# Mutating an antibody Fv against MlaB

The target was MlaB, an intermembrane phospholipid transport system binding protein from Candidatus Erwinia haradaeae.

Target sequence: MSTHLHWEVQKGHLYLRGELTYETLQPLWLQHKKVMQYVDHINLAKLTRVDTGGLALLIHLQAMAIRHGKSLYFSGITKKLHTLITLYHLQNIIKGTP

Starting Fv: VH: QVQLQESGPGLVKPSETLSLTCTVSGGSIRSIGWSWIRQPPGKGLEWIGYILLYVMTFYNPSLKSRVTISVDTSKKQFSLKLSSVTAADTAVYYCARIPVPGSSWAFDIWGQGTMVTVSS VL: QSALTQPASVSGSPGQSITISCTGTSSDVGFKMSFSWYQQHPGKAPKFMIYDDSKRASGVSNRFSGSKSGNTASLTISGLQAEDEADYYCSSPLDDDTLAFGGGTKLTVL

Here is the predicted structure of the unmutated complex.
Amino acid sequence: MSTHLHWEVQKGHLYLRGELTYETLQPLWLQHKKVMQYVDHINLAKLTRVDTGGLALLIHLQAMAIRHGKSLYFSGITKKLHTLITLYHLQNIIKGTP
Amino acid sequence: QVQLQESGPGLVKPSETLSLTCTVSGGSIRSIGWSWIRQPPGKGLEWIGYILLYVMTFYNPSLKSRVTISVDTSKKQFSLKLSSVTAADTAVYYCARIPVPGSSWAFDIWGQGTMVTVSS
Amino acid sequence: QSALTQPASVSGSPGQSITISCTGTSSDVGFKMSFSWYQQHPGKAPKFMIYDDSKRASGVSNRFSGSKSGNTASLTISGLQAEDEADYYCSSPLDDDTLAFGGGTKLTVL
């Protein structure tokens, strides 16, 4: 069982570190509605690996935010994640900076 | 000019599994989502579920226990399996694309539909 | 019973404008529905018309317009033509995980 994803929430910011992948995302997924209740920013700078499963989670979190009248900002977007975002034409959904 | 085409058996026996495939042609299978929708004869559209980026699935709660949606990117296909069918599952089944742009999870491209009858 | 309510039918004469409503109900404070609209002629697949409440799909006539007030979406067809006779469906997310269609409205052009 992979447990290589860690997160922490401080002052409306969700900090992710380690791997955000299909194999690692489930602990966050099980808690995501509570975790995201007051979050408007996701910091990705300490992610060491991301795949399409991780990207799918981020898209879903953004959709949830929009449906509740807010929008998430993403910071620390790695080059690999940026490549995935571009490949799927998701720049208008995953809005943020490196 | 992306085109979608449903295929599969038109007749399925009660208690068996309905299995359909949607083939994507004329463009990229790269999109945020792919969905199945059905329409019983003379009735309205019912959303079955979608798959997000080939991995994350979301299903109509009334069907969730019986439905599986999956993707084969190498064949440009995505599939529906609906288990334990009854006559109530008789419908035209559509596959549809959820496009990349925008925040709307609308269905911009539809297949032509395939009729599936559940009968002894 | 659909979670998105549409009138069963509407009718109009050629050249008139008509409006089809779609009303959702939600107990979640702050949940924002985002509506899309589809046209379906008999025996045909639905055609994508409107998304994000008011944006027209590519190639759709500006005779078709969408709007939203609260949880009620409206599709307005101006300059009604015989080929507009069809069934019309709205769609929206109902919650974080679920999408739905309205029950459909049959438009008759007299």
């Amino acid at each position: 069982m992979s447990t290589h994803l860690h997160w922490e929430v401080q002052k409306g910011h969700l900090y992710l570190r380690g791997e955000l992948t299909y194999e690692t995302l489930q602990p966050l997924w099980l808690q995501h509605k509570k975790v995201m209740q007051y979050v408007d920013h996701i910091n990705l700078a300490k992610l060491t690996r991301v795949d399409t499963g991780g990207l799918a989670l981020l898209i879903h979190l953004q959709a949830m935010a929009i449906r509740h009248g807010k929008s998430l900002y993403f910071s620390g977007i790695t080059k690999k994640l940026h490549t995935l975002i571009t490949l799927y034409h998701l720049q208008n959904i995953i809005k943020g900076t490196p | 000019q992306v085109q979608l085409q449903e295929s599969g058996p038109g007749l399925v026996k009660p208690s068996e599994t309905l299995s359909l495939t949607c083939t994507v042609s004329g463009g990229s299978i790269r999109s945020i989502g792919w969905s199945w929708i059905r329409q019983p004869p003379g009735k309205g559209l019912e959303w079955i579920g979608y798959i997000l980026l080939y991995v994350m699935t979301f299903y109509n709660p009334s069907l969730k226990s019986r439905v599986t949606i999956s993707v084969d990117t190498s064949k440009k296909q995505f599939s529906l399996k609906l288990s334990s069918v009854t006559a109530a599952d008789t419908a035209v089944y559509y596959c549809a694309r959820i496009p990349v742009p925008g925040s709307s999870w609308a269905f911009d491209i539809w297949g032509q539909g395939t009729m599936v009858t559940v009968s002894s | 019973q659909s979670a998105l309510t549409q009138p069963a039918s509407v009718s109009g004469s050629p050249g008139q404008s008509i409006t089809i409503s779609c009303t959702g109900t939600s107990s979640d404070v702050g949940f924002k529905m985002s509506f899309s609209w589809y046209q379906q002629h008999p025996g045909k697949a639905p055609k994508f018309m409107i998304y994000d409440d008011s944006k027209r799909a590519s190639g759709v006539s500006n005779r078709f317009s969408g709007s939203k007030s609260g949880n009620t979406a409206s599709l307005t067809i101006s300059g009604l033509q015989a080929e507009d006779e069809a069934d019309y469906y709205c769609s929206s997310p109902l919650d974080d995980d679920t999408l739905a269609f309205g029950g459909g409205t049959k438009l008759t052009v007299l």

Binder residues are marked HC (heavy chain) or LC (light chain), while unmarked residues belong to the target. Numbering runs sequentially along each chain and follows no antibody scheme.

The site was mostly helical. In the starting model, HC CDR-H2 covered a largely hydrophobic patch around Trp29, Ala56 and Ile59, and CDR-H1 reached Leu87, Tyr88 and Leu90. The LC loops met a more polar region containing Lys33, Arg67 and His68.

All structures and effects described here came from computational prediction, and none was measured. Each trial was built on and compared with the best design so far, called the reference.

## Trial 1: HC L53P + HC Y54D + LC D28N + LC G30R

HC Leu53 lay against Leu55, Ala56, Ile59 and Tyr88. The other three residues were peripheral: HC Tyr54 grazed Tyr88, LC Asp28 grazed His68, and LC Gly30 skirted Arg67 through Gly69.

The variant ranked far lower, and the model could not place it reliably. Proline may have distorted CDR-H2 while removing hydrophobic contact, but the four effects could not be separated.

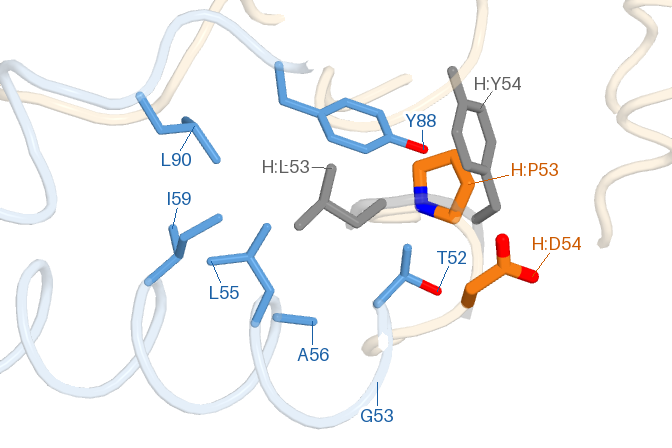
HC L53P + HC Y54D overlaid on the earlier pose near Leu55, Ala56, Ile59 and Tyr88, with old side chains gray, new ones orange and target residues blue, as in all close-ups. Each close-up shows one of several predicted models, with close polar atoms joined by dashes; the text goes by what most predictions agree on, which may be fewer bonds.

## Trial 2: LC M33Y

LC Met33, in CDR-L1, had no consistent contact with the target.

Tyrosine here was predicted to be strongly deleterious. The new ring reached Arg67, but LC Phe31 lost its contact with that residue and LC Lys32 lost its backbone hydrogen bond to it. The bulkier side chain probably displaced its neighbors, gaining a contact at the expense of better ones.

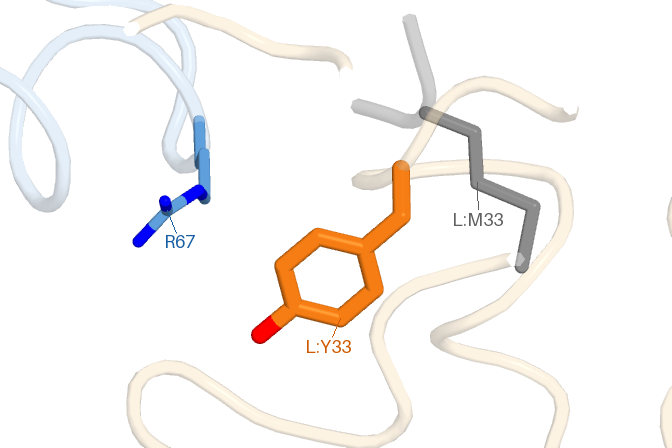
LC M33Y beside Arg67.

## Trial 3: HC R30K + HC L53F

HC Arg30 rested on Leu87 and Tyr88, and HC Leu53 sat in the adjoining hydrophobic patch.

The calculation strongly disfavored the pair. HC Lys30 made no lasting contact, and HC Phe53 kept Ala56 and Ile59 but lost Leu55 and Tyr88. Both mutations preserved chemical class, so shape may have been the problem, although neither was tested alone.

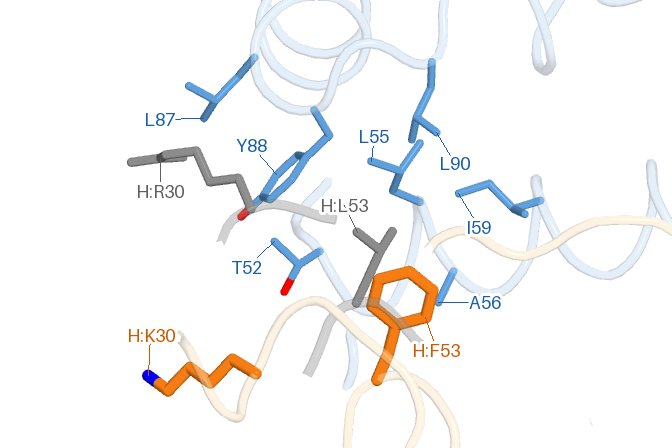
HC R30K + HC L53F with Leu55, Ala56, Ile59, Leu87 and Tyr88.

## Trial 4: HC Y54R + LC D97K

HC Tyr54 only brushed Tyr88, whereas LC Asp97, in CDR-L3, formed a salt bridge with Lys33.

Together the mutations were expected to help, and the variant became the reference. HC Arg54 hydrogen-bonded to Tyr88, LC Lys97 lay against Trp29, and LC Asp28 gained a hydrogen bond to His68. Lysine's long aliphatic stem suits an aromatic face, which may have offset the lost salt bridge, but the credit could not be divided.

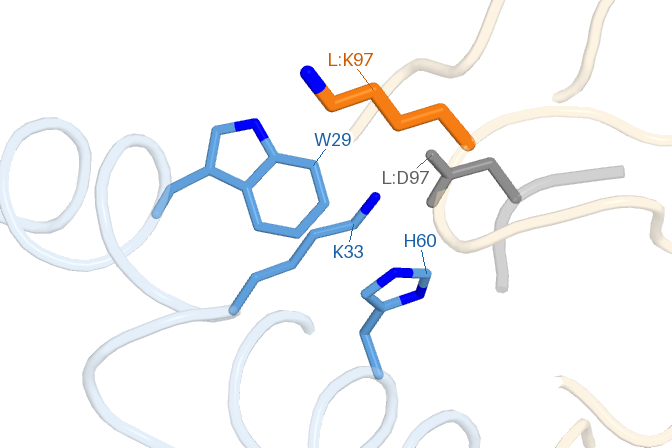
LC D97K with Trp29, Lys33 and His60.

## Trial 5: HC Y50G + HC F58Y

HC Tyr50 made glancing contact with His60, and HC Phe58 lay against both Trp29 and His60.

This variant was predicted to bind much more weakly. HC Tyr58 hydrogen-bonded to His60 but left Trp29, and HC Gly50 made no stable contact. Contacts with Ile59 and Leu90 were also lost nearby. Removing the large ring at HC 50 may have left the binding surface poorly supported.

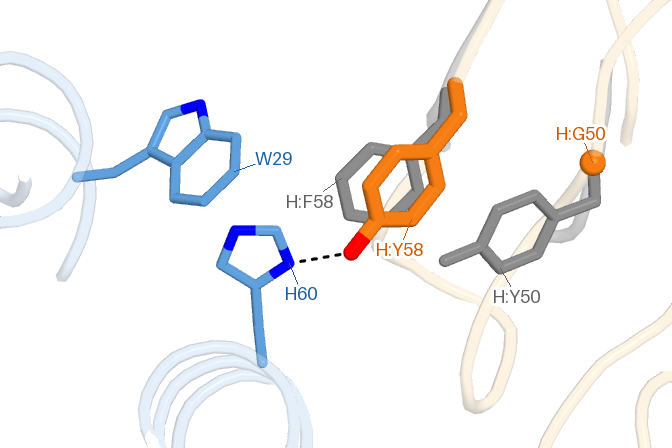
HC Y50G + HC F58Y near Trp29 and His60.

## Trial 6: HC V55L + LC D96F

HC Val55 touched Tyr22. LC Asp96 sat among His32, Lys33 and Met64, hydrogen-bonding to His32 and, through its backbone, to His60.

The pair was expected to hurt badly, and no trustworthy pose emerged. Phenylalanine cannot reproduce aspartate's side-chain hydrogen bonding, which offered one explanation, though the larger HC Leu55 could also have contributed.

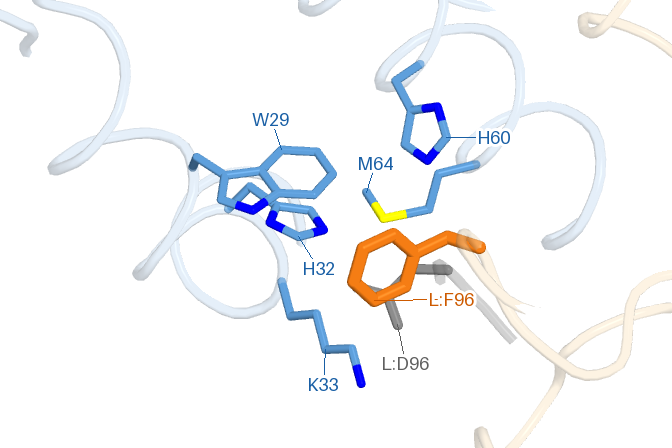
LC D96F with Trp29, His32, Lys33, His60 and Met64.

## Trial 7: HC S103V

HC Ser103, in CDR-H3, lightly touched Arg67.

Valine was predicted to be neutral, so the reference stayed unchanged. It made a hydrophobic contact with Ile93, which apparently added too little to matter by itself.

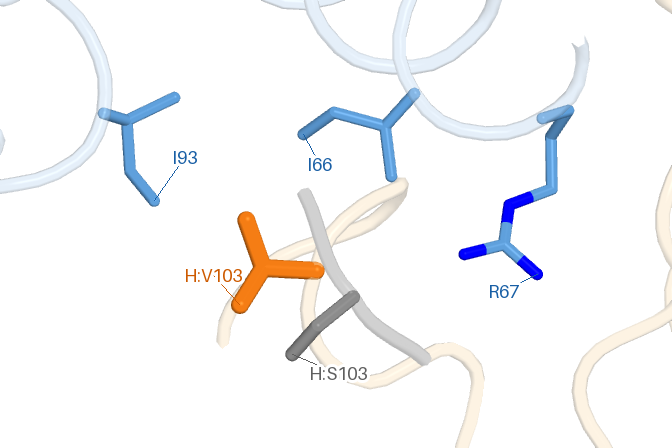
HC S103V near Ile66, Arg67 and Ile93.

## Trial 8: HC L52M + HC L53I + HC P101M + HC G102E

HC Leu52 touched Ala56, and HC Leu53 still spanned Leu55, Ala56, Ile59 and Tyr88. In CDR-H3, HC Pro101 grazed Ile93 and HC Gly102 grazed Ile66.

The combination ranked far below the reference. HC Met52 shifted to His60, HC Ile53 retained only Ala56, and the new CDR-H3 side chains remained marginal. Isoleucine branches closer to the backbone than leucine and may have covered the patch poorly, but its effect was not isolated.

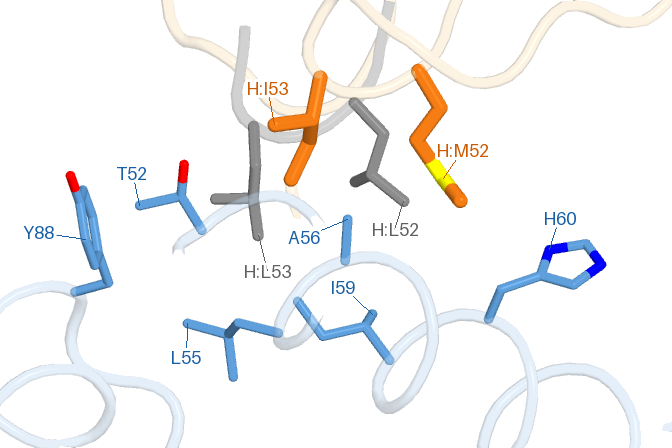
HC L52M + HC L53I with Leu55, Ala56, Ile59, His60 and Tyr88.

## Trial 9: HC R54G

HC Arg54, introduced in trial 4, hydrogen-bonded to Tyr88.

Removing its side chain was favored by the calculation, and this design became the reference. HC Gly54 had no persistent target contact, so the contacts did not explain the gain. Glycine may have allowed a more comfortable loop conformation. Evidently the hydrogen bond was dispensable in the model.

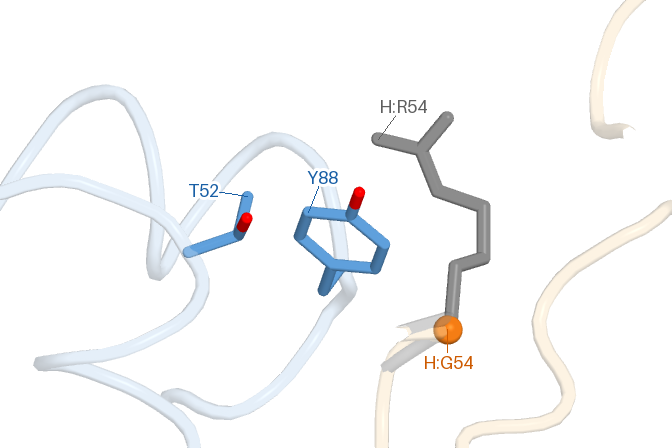
HC R54G near Thr52 and Tyr88.

## Trial 10: LC D28R

In the current reference, LC Asp28 formed a salt bridge with Lys33.

Reversing the charge was predicted to be deleterious. LC Arg28 still lay against Lys33, bringing positive charges together, so repulsion in place of attraction was the likely cause.

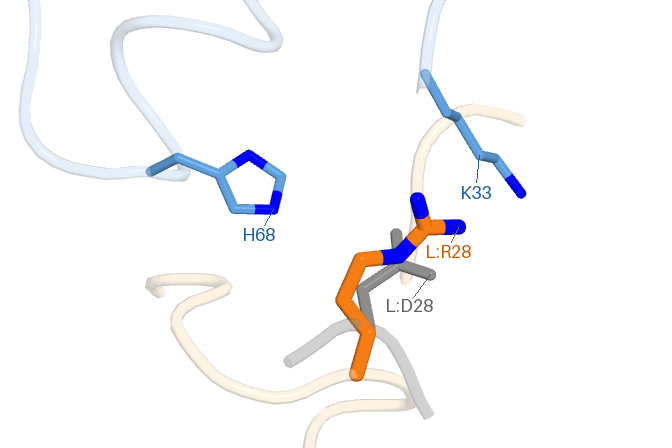
LC D28R with Lys33 and His68.

## Trial 11: HC I32L

HC Ile32, in CDR-H1, rested against Leu90.

The leucine variant ranked about level with the reference and was not kept. HC Leu32 had no regular target contact, suggesting that the Leu90 contact contributed little at this stage.

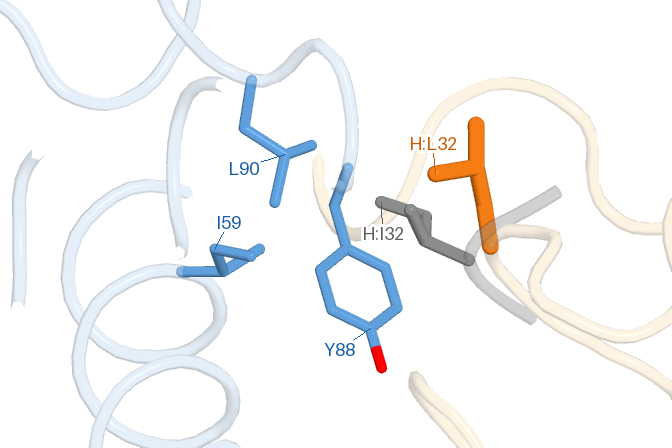
HC I32L near Ile59, Tyr88 and Leu90.

## Trial 12: HC V100S + HC P101E + HC S103V + LC L94I

HC Val100 touched Ile93, HC Pro101 skimmed Ile59 and Ala63, and HC Ser103 skimmed Arg67. LC Leu94 had no steady partner on the target.

This set was predicted to bind more tightly and became the reference. HC Ser100 hydrogen-bonded to the Tyr88 backbone and touched His89. HC Val103 nestled among Ala63, Ile66 and Ile93, with a backbone hydrogen bond to Arg67. HC Glu101 remained peripheral, and LC Ile94 stayed clear of the target.

Since HC S103V alone had been neutral in an earlier reference, the accompanying mutations may have repositioned CDR-H3 so that valine fitted better. No single mutation could be credited.

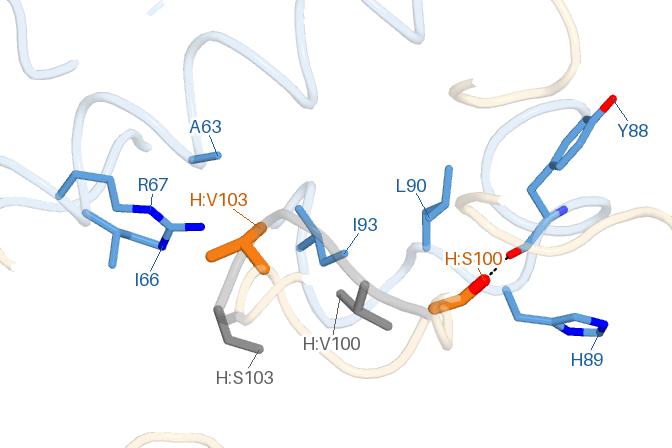
HC V100S + HC S103V with Ala63, Ile66, Arg67, Tyr88, His89 and Ile93.

## Trial 13: HC G102P

HC Gly102 made only faint contact with Ile93.

The calculation was indifferent to proline, which was not carried forward. HC Pro102 made no stable contact itself, but HC Glu101 gained a hydrogen bond to His89 while HC Val103 lost Ala63, Ile66 and Arg67. The loop seemed to trade one set of interactions for another of similar value.

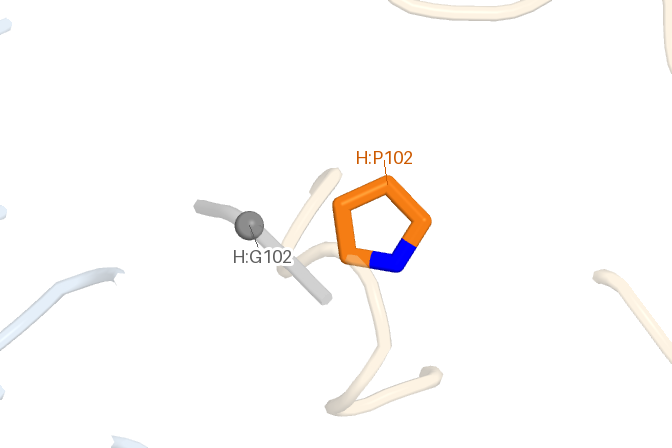
HC G102P with the old binder overlaid on the new pose and no target residue close enough to draw.

## Trial 14: LC K32N

LC Lys32 lay along Arg67 and Gly69 and formed a backbone-to-backbone hydrogen bond with Arg67.

Asparagine ranked lower. It kept that bond and added further hydrogen bonding to Arg67, but no longer reached Gly69. Across the interface, HC Leu52 lost Ala56, HC Val55 lost Thr52, and HC Ser100 lost its bond to Tyr88. The local gain may have pulled the Fv away from useful HC contacts.

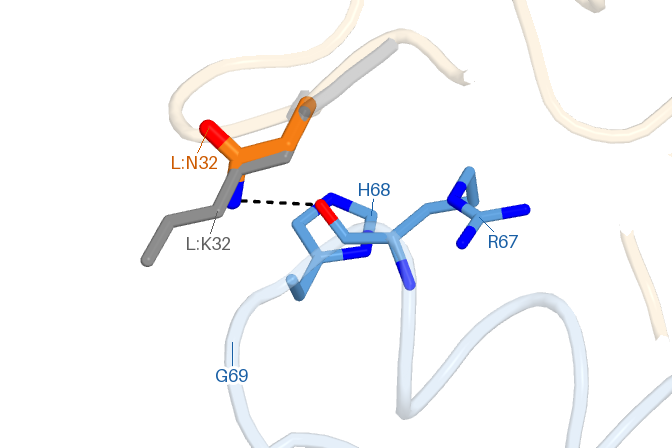
LC K32N with Arg67, His68 and Gly69.

## Trial 15: LC F31L

LC Phe31, in CDR-L1, leaned against Arg67.

Leucine was expected to make little difference, and phenylalanine was retained. LC Leu31 kept the Arg67 contact, suggesting that a sizeable nonpolar side chain sufficed without an aromatic ring.

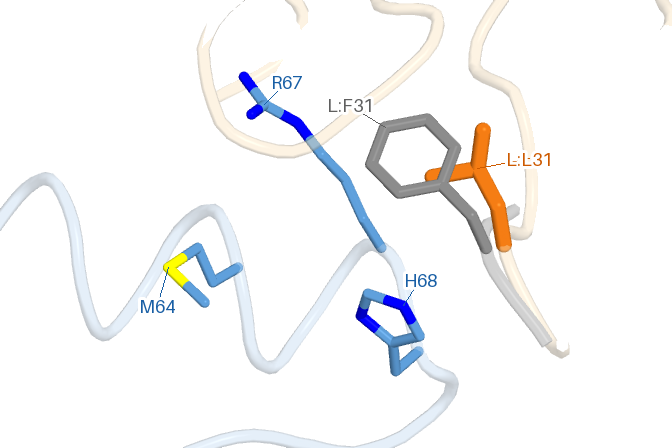
LC F31L near Met64, Arg67 and His68.

## Trial 16: LC F31D

The same LC Phe31, lying against Arg67, was next changed to aspartate.

This mutation was strongly disfavored by the calculation. LC Asp31 did form a salt bridge with Arg67, but LC Asp28 lost its hydrogen bond to His68 and LC Lys32 lost Gly69. Given the tolerance for leucine, the position probably needed nonpolar bulk. A carboxylate is costly to strip of water, and the salt bridge may not have repaid that cost.

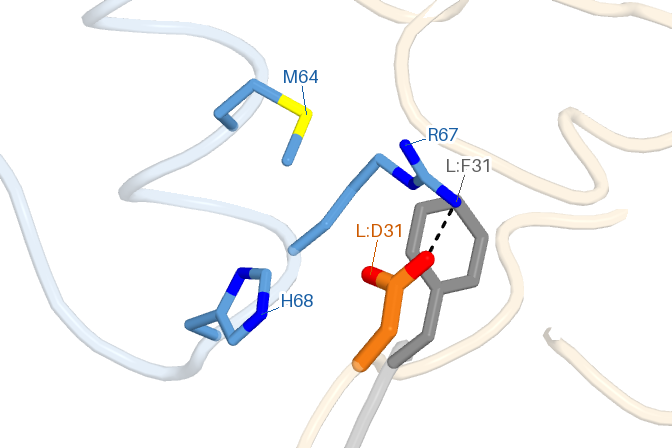
LC F31D near Met64, Arg67 and His68.

## Trial 17: HC S100G + LC D96Y

HC Ser100 hydrogen-bonded to the Tyr88 backbone and touched His89. LC Asp96 hydrogen-bonded to His32, formed a salt bridge with Lys33 and contacted Met64.

Predicted binding was much weaker, and the reference stood. HC Gly100 merely grazed Ile93. LC Tyr96 lay against Trp29, His32, Lys33 and Met64 and kept the backbone bond to His60, but lost the His32 hydrogen bond and the salt bridge. Aromatic contact apparently did not compensate for the polar interactions removed at the two positions.

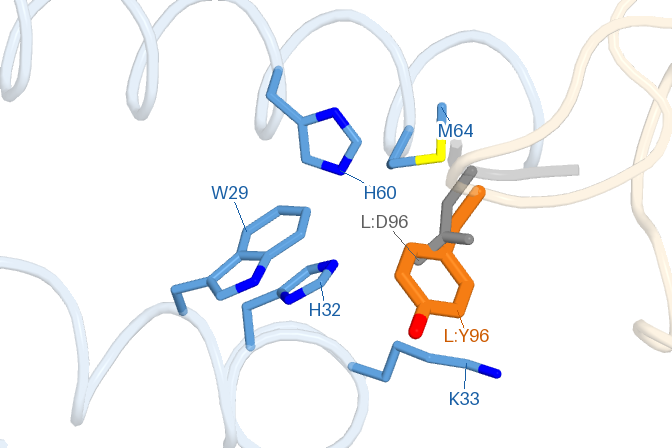
LC D96Y with Trp29, His32, Lys33, His60 and Met64.

## The final design

The best design was the reference from trial 12. It ranked far above the start and had a confidently predicted interface. Its net changes were HC Y54G + HC V100S + HC P101E + HC S103V + LC L94I + LC D97K.

Final Fv: VH: QVQLQESGPGLVKPSETLSLTCTVSGGSIRSIGWSWIRQPPGKGLEWIGYILLGVMTFYNPSLKSRVTISVDTSKKQFSLKLSSVTAADTAVYYCARIPSEGVSWAFDIWGQGTMVTVSS VL: QSALTQPASVSGSPGQSITISCTGTSSDVGFKMSFSWYQQHPGKAPKFMIYDDSKRASGVSNRFSGSKSGNTASLTISGLQAEDEADYYCSSPIDDKTLAFGGGTKLTVL

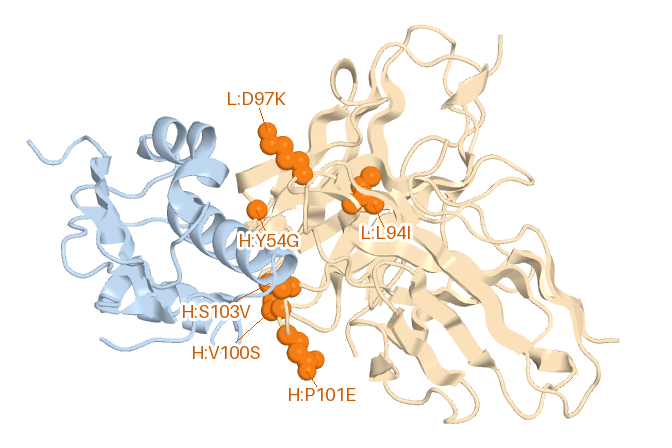
The final complex, with the target pale blue, the binder pale orange and side chains that differ from the start shown as orange spheres.

## What this target wants from a binder

On the HC side, the predictions favored hydrophobic coverage of the patch around Ala56 and Trp29, supplied by HC Leu52, Leu53, Met56 and Phe58, with HC Arg30 lying over Leu87 and Tyr88. Every variant replacing HC Leu53 ranked far lower, although each carried other mutations. Glycine was preferred to arginine at HC 54. In CDR-H3, the favored combination included a small hydrogen-bonding residue at HC 100 for the Tyr88 backbone and a compact hydrophobe at HC 103 for Ala63, Ile66 and Ile93.

On the LC side, the predictions favored aspartate at LC 28 and LC 96, facing the region of His32, Lys33 and His68, though LC 96 was never tested alone. Arg67 was best met by nonpolar bulk at LC 31 and by the backbone and long side chain of LC Lys32. LC Lys97 against Trp29 also belonged to a favored pair.

The calculations argued against positive charge at LC 28, aspartate at LC 31, asparagine at LC 32, tyrosine at LC 33 and, less certainly, aromatic rings at LC 96. More generally, they gave little reward for a new hydrogen bond or salt bridge when established contacts were lost along with it.